# Mutating a nanobody against a lasso peptide chaperone

The starting design is a nanobody that finds no reliable modelled position on its target, a PqqD family chaperone of lasso peptide biosynthesis from Actinomycetes. Every structure and effect described here is computed, and none is measured.

Target sequence: MIVRLRSTVTIADTEDGVVLLDRRTGRYFQLNVTGSQILRTLLDGSTIDAAVTALTASHGIGQDRARADVGKLIDRLSRARLVAVS

Starting nanobody: QVQLVETGGGLVQAGGSLRLSCAASGNISSLYAAGWFRQAPGKQRELVAAIINESIIAYADSVKGRFTISRDNTKGSVYLQMNSLKPEDTAVYYCAAALLRREPSTLNYWGRGTQVTVSS

Predicted starting complex, target first:
Amino acid sequence: MIVRLRSTVTIADTEDGVVLLDRRTGRYFQLNVTGSQILRTLLDGSTIDAAVTALTASHGIGQDRARADVGKLIDRLSRARLVAVS
Amino acid sequence: QVQLVETGGGLVQAGGSLRLSCAASGNISSLYAAGWFRQAPGKQRELVAAIINESIIAYADSVKGRFTISRDNTKGSVYLQMNSLKPEDTAVYYCAAALLRREPSTLNYWGRGTQVTVSS
Repeated sequence: MIVRLRSTVTIADTEDGVVLLDRRTGRYFQLNVTGSQILRTLLDGSTIDAAVTALTASHGIGQDRARADVGKLIDRLSRARLVAVS
Repeated sequence: QVQLVETGGGLVQAGGSLRLSCAASGNISSLYAAGWFRQAPGKQRELVAAIINESIIAYADSVKGRFTISRDNTKGSVYLQMNSLKPEDTAVYYCAAALLRREPSTLNYWGRGTQVTVSS
């Protein structure tokens, strides 16, 4: 699976994470530190498994919880048309 | 309930400047996000500039260095300073805003637009 920002989407740092903004539609999504870590790992070309592993290492949560959180984030961003999944 | 009103549009020669203002109805000092969009005849609407949570500012590549978005939290107003205008900047300019943070969020409130015409 490959996760990419849609071509009209800008990512920008905030104090508490990042924001994605679609320049075409005005849709935006703010991510906290955890969500920004997940997203940047996936955008770097890492697999879902690698993102889950990084999240468990960073936050001390179980793999099932981390996998659910990664999946939910991808689903929310895809439904908002901020990322494309192939 | 919330209405956005744009002002400051008009006719200007290339190289000139305009300042657009966007005022929200009521006392809205807590805009979460705001942006300026434009639509030229026969083209799709595009983002010009946005400001989110007072600290995140994005510009379209075509306007970087020439346009500046800002906001006045005491008035609940949003501004677009447009310098070094080009004929390609001719469009109807719309203000859009989100009043509360939501996930996912969208700029749900839109103004009626103000015409900007840049003559060569």

Residues are numbered sequentially along each chain, not by an antibody scheme. Mutations are always in the binder. Each variant is built on and compared with the baseline, the best design so far.

## 1. Y32I

Y32 in CDR1 has no defined partner yet. What does a smaller, aliphatic isoleucine do here?

Prediction: The variant ranks higher and becomes the baseline. The nanobody now adopts a defined pose, with I32 just grazing target Y28. So light a contact suggests that removing the bulky tyrosine matters more than anything isoleucine adds.

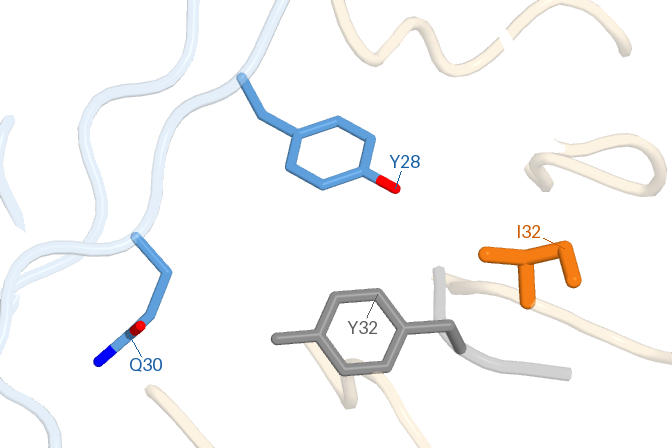
Y32I beside target Y28 and Q30, with the old side chain gray, the new one orange and target residues blue. Dashes in these pictures mark polar contacts in a single prediction; some don't hold up in repeat predictions, and the text doesn't count them.

## 2. A58I + S105G

A58 in CDR2 rests against target V19. S105 in CDR3 leans on target Y28 and shares a backbone hydrogen bond with it. How does enlarging one and trimming the other turn out?

Prediction: The pair is predicted to be beneficial, and both mutations carry forward. I58 reaches target A12 as well as V19, while G105 keeps the backbone bond. Binder N53 gains a hydrogen bond to target Q30, and binder D61 and K64 lose, respectively, a repulsion and a salt bridge with target D13. Better hydrophobic coverage may help, though neither mutation is tested alone.

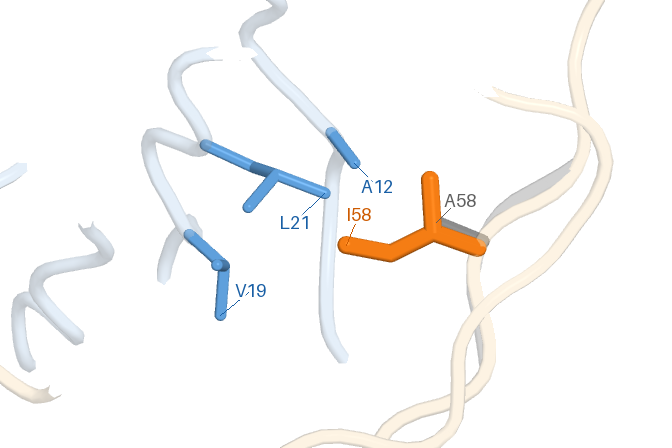
A58I with target A12, V19 and L21.

## 3. I32V + P104S

I32 grazes target Y28, and P104 in CDR3 nestles against target R27 and the helix residue A80. What follows from valine and serine?

Prediction: Predicted binding is much weaker. V32 still brushes Y28, but S104 trades proline's partners for target F29. Losing the ring may loosen the loop, although valine could contribute too.

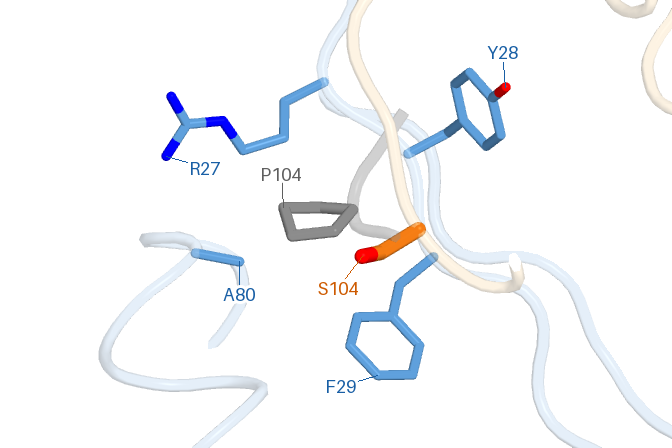
P104S with target R27, F29 and A80.

## 4. E103A + G105L

E103 lies against target F29 and forms a salt bridge with target R76, while G105 bonds to the backbone of target Y28. How do alanine and leucine compare?

Prediction: The variant ranks far lower. A103 makes no lasting contact, whereas L105 keeps the backbone bond and adds packing on Y28. The lost glutamate contacts are a plausible cost, but leucine may also crowd the interface.

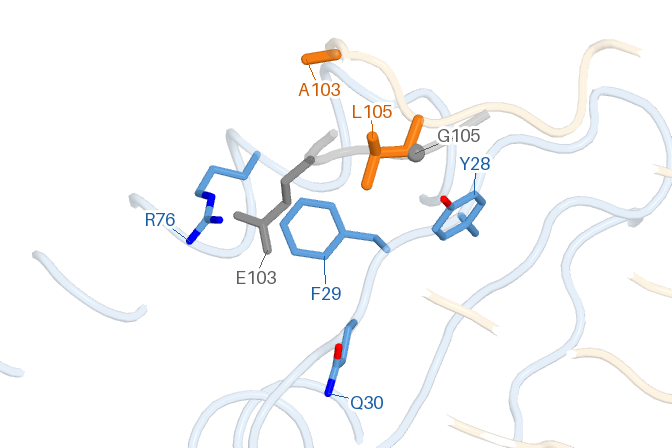
G105L and E103A with target Y28, F29 and R76.

## 5. L107Q

L107 in CDR3 covers target G26 and Y28 and forms a backbone hydrogen bond with G26. What happens with a polar side chain of similar size?

Prediction: Glutamine is predicted to destabilize the complex greatly, and no reliable pose remains. It could in principle make the same backbone bond, so the likely loss is leucine's nonpolar packing.

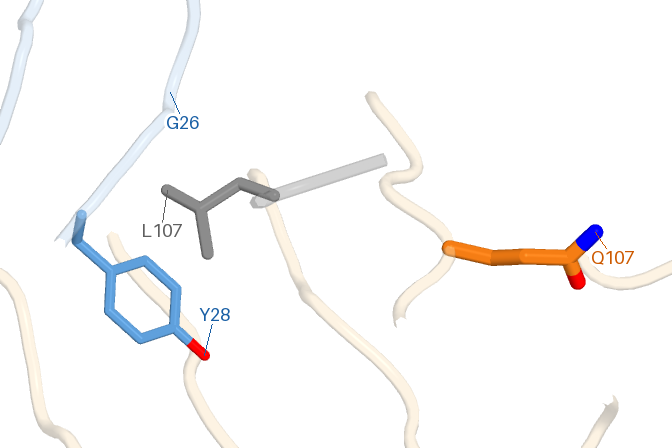
L107Q with target G26 and Y28.

## 6. N53G + I58A + T106E

N53 hydrogen-bonds to target Q30, I58 contacts target A12 and V19, and T106 skims target T25 through Y28. What comes of shrinking two CDR2 side chains and adding a charge to CDR3?

Prediction: The variant is predicted to bind far worse and has no dependable placement. Removing polar and hydrophobic contacts together may leave CDR2 with too little grip, though the glutamate's role is unresolved.

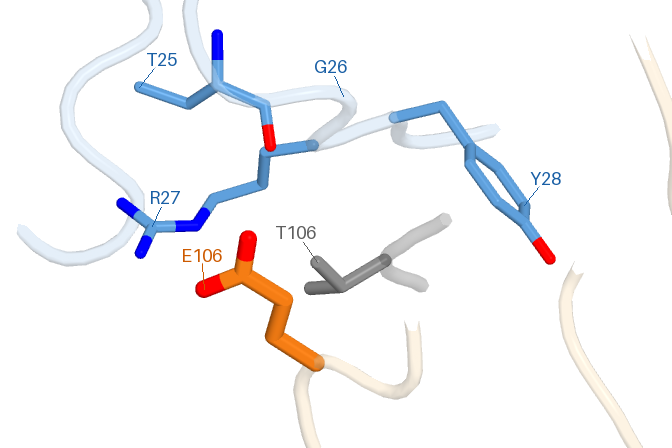
T106E with target T25, G26, R27 and Y28.

## 7. I52F

I52 in CDR2 sits against the target strand residues V19 and Y28. How does an aromatic ring fare there?

Prediction: It ranks lower. F52 keeps both partners and adds target L21, but binder I56 loses touch with target Q30. The larger ring may nudge the neighboring loop out of place.

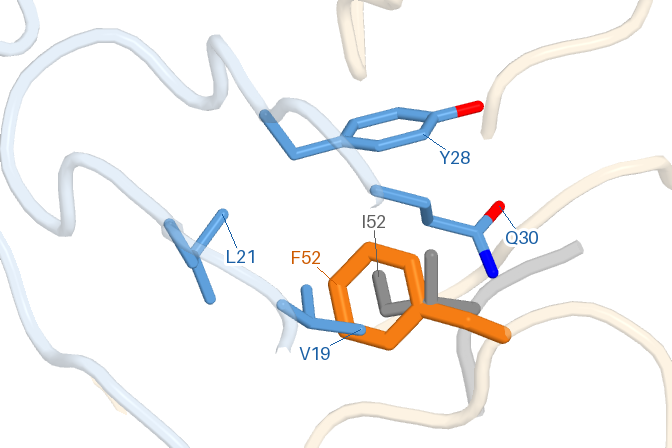
I52F with target V19, L21, Y28 and Q30.

## 8. R101A + T106A + L107Y

R101 has no lasting partner, T106 skims target T25 through Y28, and L107 holds target G26 and Y28. What do two alanines and a tyrosine do to CDR3?

Prediction: The combination is predicted to be deleterious. A101 stays free and A106 makes only light contact. Y107 still covers G26 and Y28 but lacks the backbone bond, and binder I52 leaves target V19. Tyrosine may preserve the packing at the price of a poorer fit.

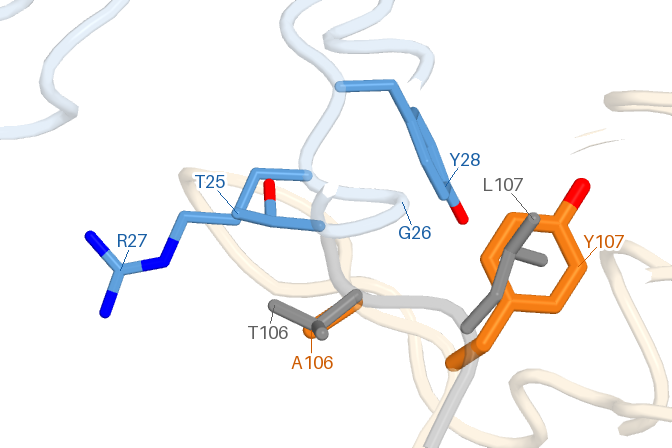
L107Y and T106A with target T25 through Y28.

## 9. I32K + I52A + T106P

I32 and T106 touch the target lightly around Y28, while I52 presses on target V19 and Y28. What is the effect of lysine, alanine and proline?

Prediction: The variant ranks far lower, with no trustworthy pose. Alanine removes hydrophobic bulk, proline constrains the backbone and lysine adds a charge, and any of these could be responsible.

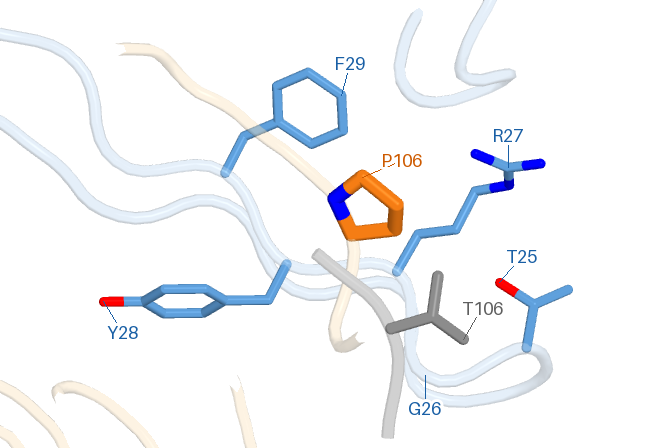
T106P with target T25 through F29.

## 10. L107G

L107 meets target G26 and Y28 through its side chain and G26 through its backbone. What happens when only the backbone is left?

Prediction: Predicted binding is much weaker, and the nanobody loses its defined position. As with glutamine, the nonpolar cover is gone, and glycine's flexibility may add to the cost.

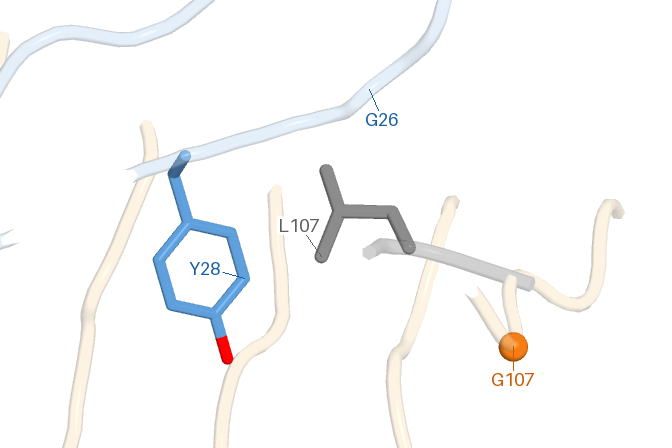
L107G with target G26 and Y28.

## 11. I52T + N53Y + T106S

I52 contacts target V19 and Y28, N53 bonds to target Q30, and T106 brushes target T25 through Y28. How do three hydroxyl-bearing replacements perform?

Prediction: They are predicted to be strongly deleterious, leaving the placement uncertain. Threonine brings polarity to a hydrophobic patch and tyrosine may be too long to bond with Q30, but their effects cannot be separated from serine's.

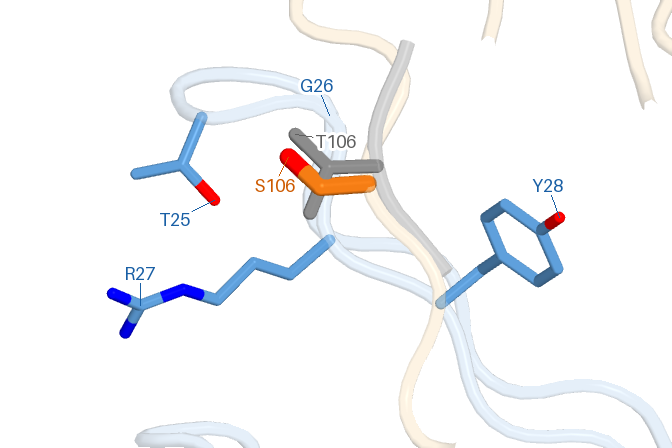
T106S with target T25, G26, R27 and Y28.

## 12. T106I + L107A

T106 lightly touches target T25 through Y28, and L107 lies on G26 and Y28. What if the large hydrophobic side chain moves one position earlier?

Prediction: The variant is predicted to bind far worse, and the pose shifts. I106 meets target R27 and F29, while A107 makes its backbone bond with Y28 instead of G26. Binder N53 also releases target Q30. CDR3 seems to slip along the target strand into a poorer alignment.

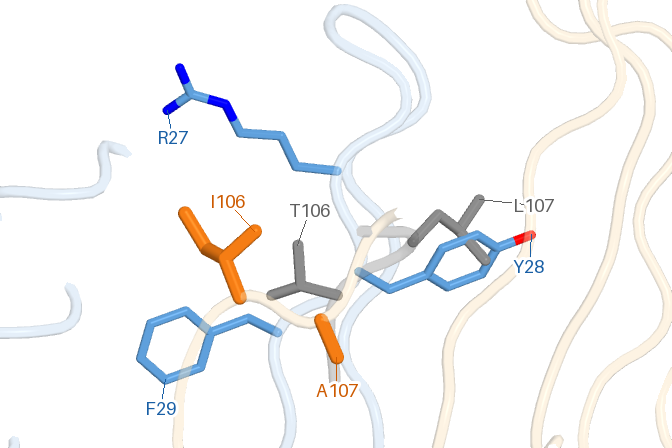
T106I and L107A with target R27, Y28 and F29.

## 13. L107M

L107 packs against target G26 and Y28, with a backbone bond to G26. How does flexible, nonpolar methionine compare?

Prediction: The mutation is predicted to be neutral, so leucine stays. M107 retains only the packing on G26, but binder framework residue L47 gains packing and a backbone bond with target R23. Similar size and hydrophobicity probably make methionine tolerable, perhaps helped by these new contacts.

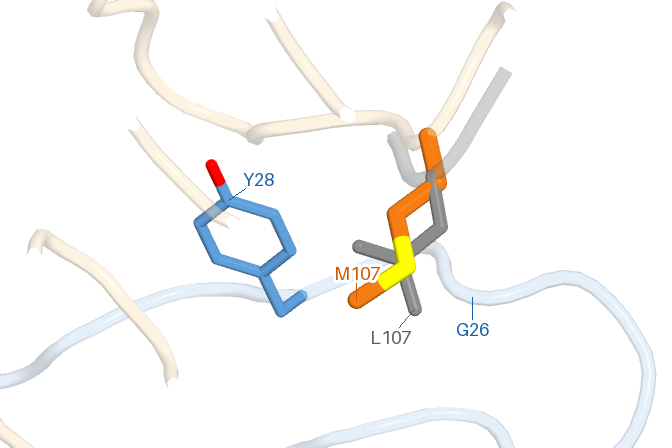
L107M with target G26 and Y28.

## 14. N53G + P104E + T106E

N53 bonds to target Q30, P104 contacts target R27 and A80, and T106 brushes R27 and its neighbors. What results from a glycine plus two acids near this arginine?

Prediction: The variant ranks far lower and sits differently. E106 does form a salt bridge with R27, but G53 and E104 have no lasting partners, and binder E103 leaves target F29. The new charge pair apparently cannot repay those losses.

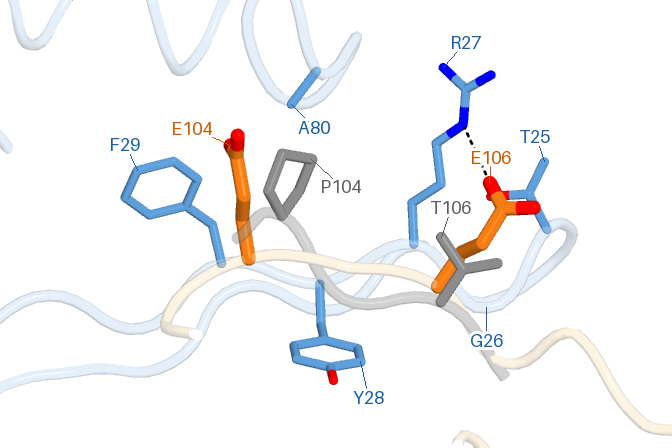
P104E and T106E with target R27, F29 and A80.

## 15. A34M + N53G + P104D

A34 in CDR1 has no regular contact, N53 bonds to target Q30, and P104 rests on target R27 and A80. What do methionine, glycine and aspartate bring?

Prediction: They are predicted to destabilize the complex severely, and no convincing pose emerges. Giving up both N53 and P104 is a likely cause, though methionine may also be too bulky.

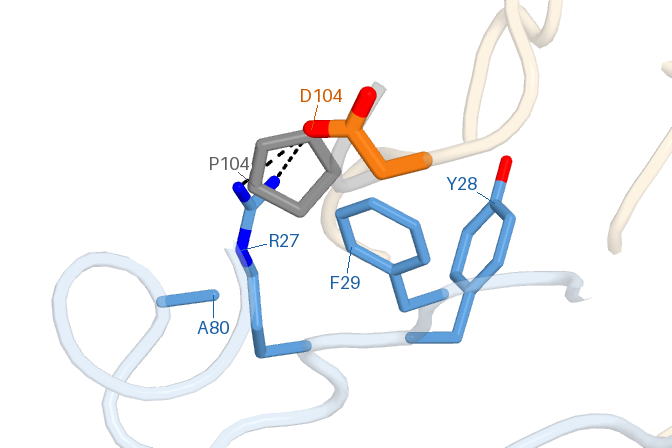
P104D with target R27, Y28, F29 and A80.

## 16. G105A + L107D

G105 and L107 form backbone bonds with target Y28 and G26, respectively, and leucine packs on both. How does the loop respond to a methyl group and a carboxylate?

Prediction: Predicted binding is far weaker, without a reliable pose. Burying aspartate's charge is probably costly, in line with the glutamine result, although alanine's share is unknown.

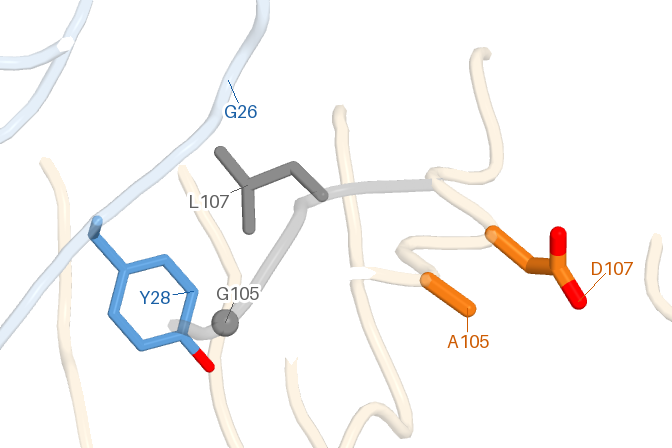
L107D and G105A with target G26 and Y28.

## 17. I32E + I56T + T106Q

I32 grazes target Y28, I56 in CDR2 contacts target T14, V19 and Q30, and T106 skims target T25 through Y28. What happens when all three become more polar?

Prediction: The variant ranks higher and becomes the baseline. E32 hydrogen-bonds to Q30, T56 keeps T14 and V19, and Q106 lies along R27 while bonding to the T25 backbone. The framework contacts rearrange, with binder Q44 bonding to target R24 and binder L47 to R23. Turning glancing contacts into hydrogen bonds plausibly helps, but no single mutation can be credited.

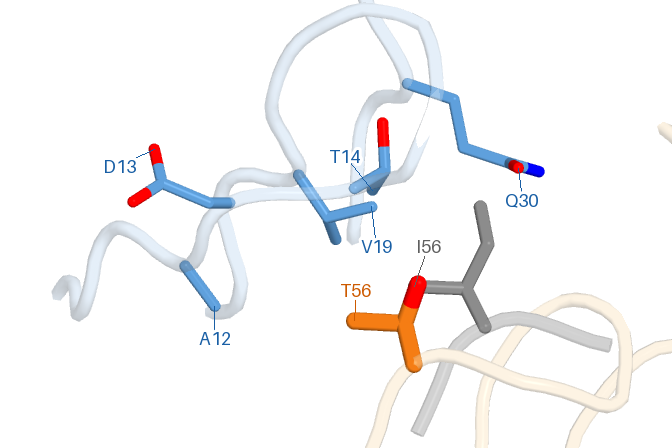
I56T with target T14, V19 and Q30.

## 18. T56D + I58N + G105R

T56 contacts target T14 and V19, I58 now rests on target A12 and L21, and G105 bonds to the backbone of target Y28. What do aspartate, asparagine and arginine do here?

Prediction: The variant is predicted to bind much worse and has no settled position. The first two put strongly polar groups on a largely hydrophobic surface, and arginine may crowd the backbone pairing.

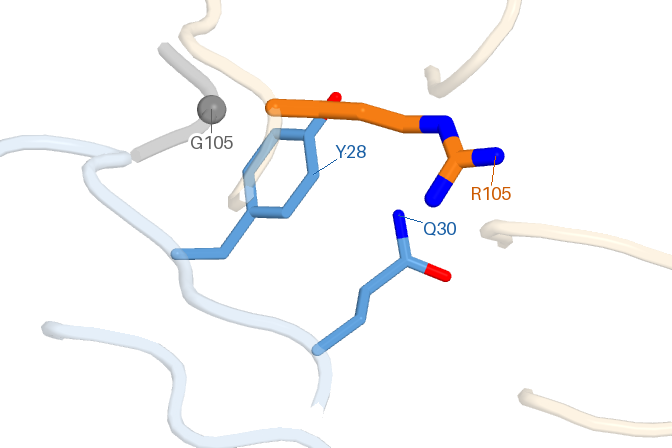
G105R with target Y28 and Q30.

## 19. P104S

P104 still nestles against target R27 and A80. What does serine do on its own in this baseline?

Prediction: It ranks lower, so proline stays. S104 again turns to target F29, and binder I52 loses target L21 and Q30, although binder E32 gains a bond to target Y28. Proline's packing and rigidity probably both help position CDR3.

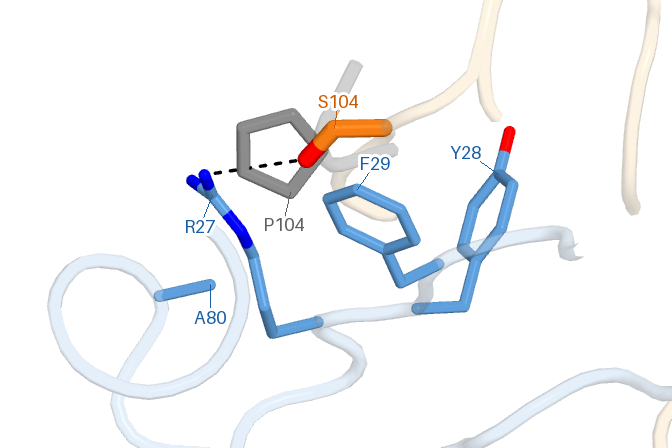
P104S with target R27, F29 and A80.

## What this target wants from a binder

The best design is variant 17, which differs from the start by Y32E + I56T + A58I + S105G + T106Q. It ranks far higher than the start, and its predicted interface is moderately confident.

Final sequence: QVQLVETGGGLVQAGGSLRLSCAASGNISSLEAAGWFRQAPGKQRELVAAIINESTIIYADSVKGRFTISRDNTKGSVYLQMNSLKPEDTAVYYCAAALLRREPGQLNYWGRGTQVTVSS

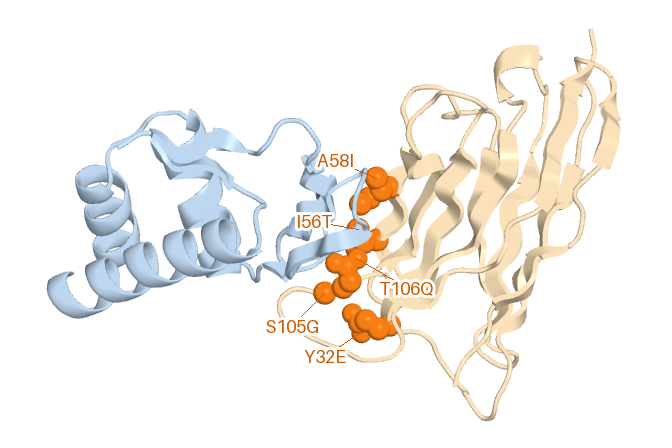
The whole final complex, with the target pale blue, the binder pale orange and side chains that differ from the start as orange spheres.

The predictions favor a CDR3 that pairs with the target strand, through backbone bonds from binder G105 to target Y28 and from binder L107 to target G26. Position 107 prefers leucine or methionine, and position 104 prefers proline against target R27 and A80. Binder E103 adds packing on target F29.

In CDR2, they favor aliphatic side chains at 52 and 58 over the target's A12, V19, L21 and Y28 patch, with threonine accepted at 56. Hydrogen-bonding groups complete the modelled interface: binder E32 and N53 reach target Q30, and binder Q106 reaches the target T25 backbone. Framework Q44 and L47 hold the target loop at R24 and R23.

Single mutations argue against glutamine or glycine at 107, phenylalanine at 52 and serine at 104. Combined mutations suggest, less firmly, avoiding large side chains at 105, small or polar ones at 52 and 58, and the loss of N53 or E103.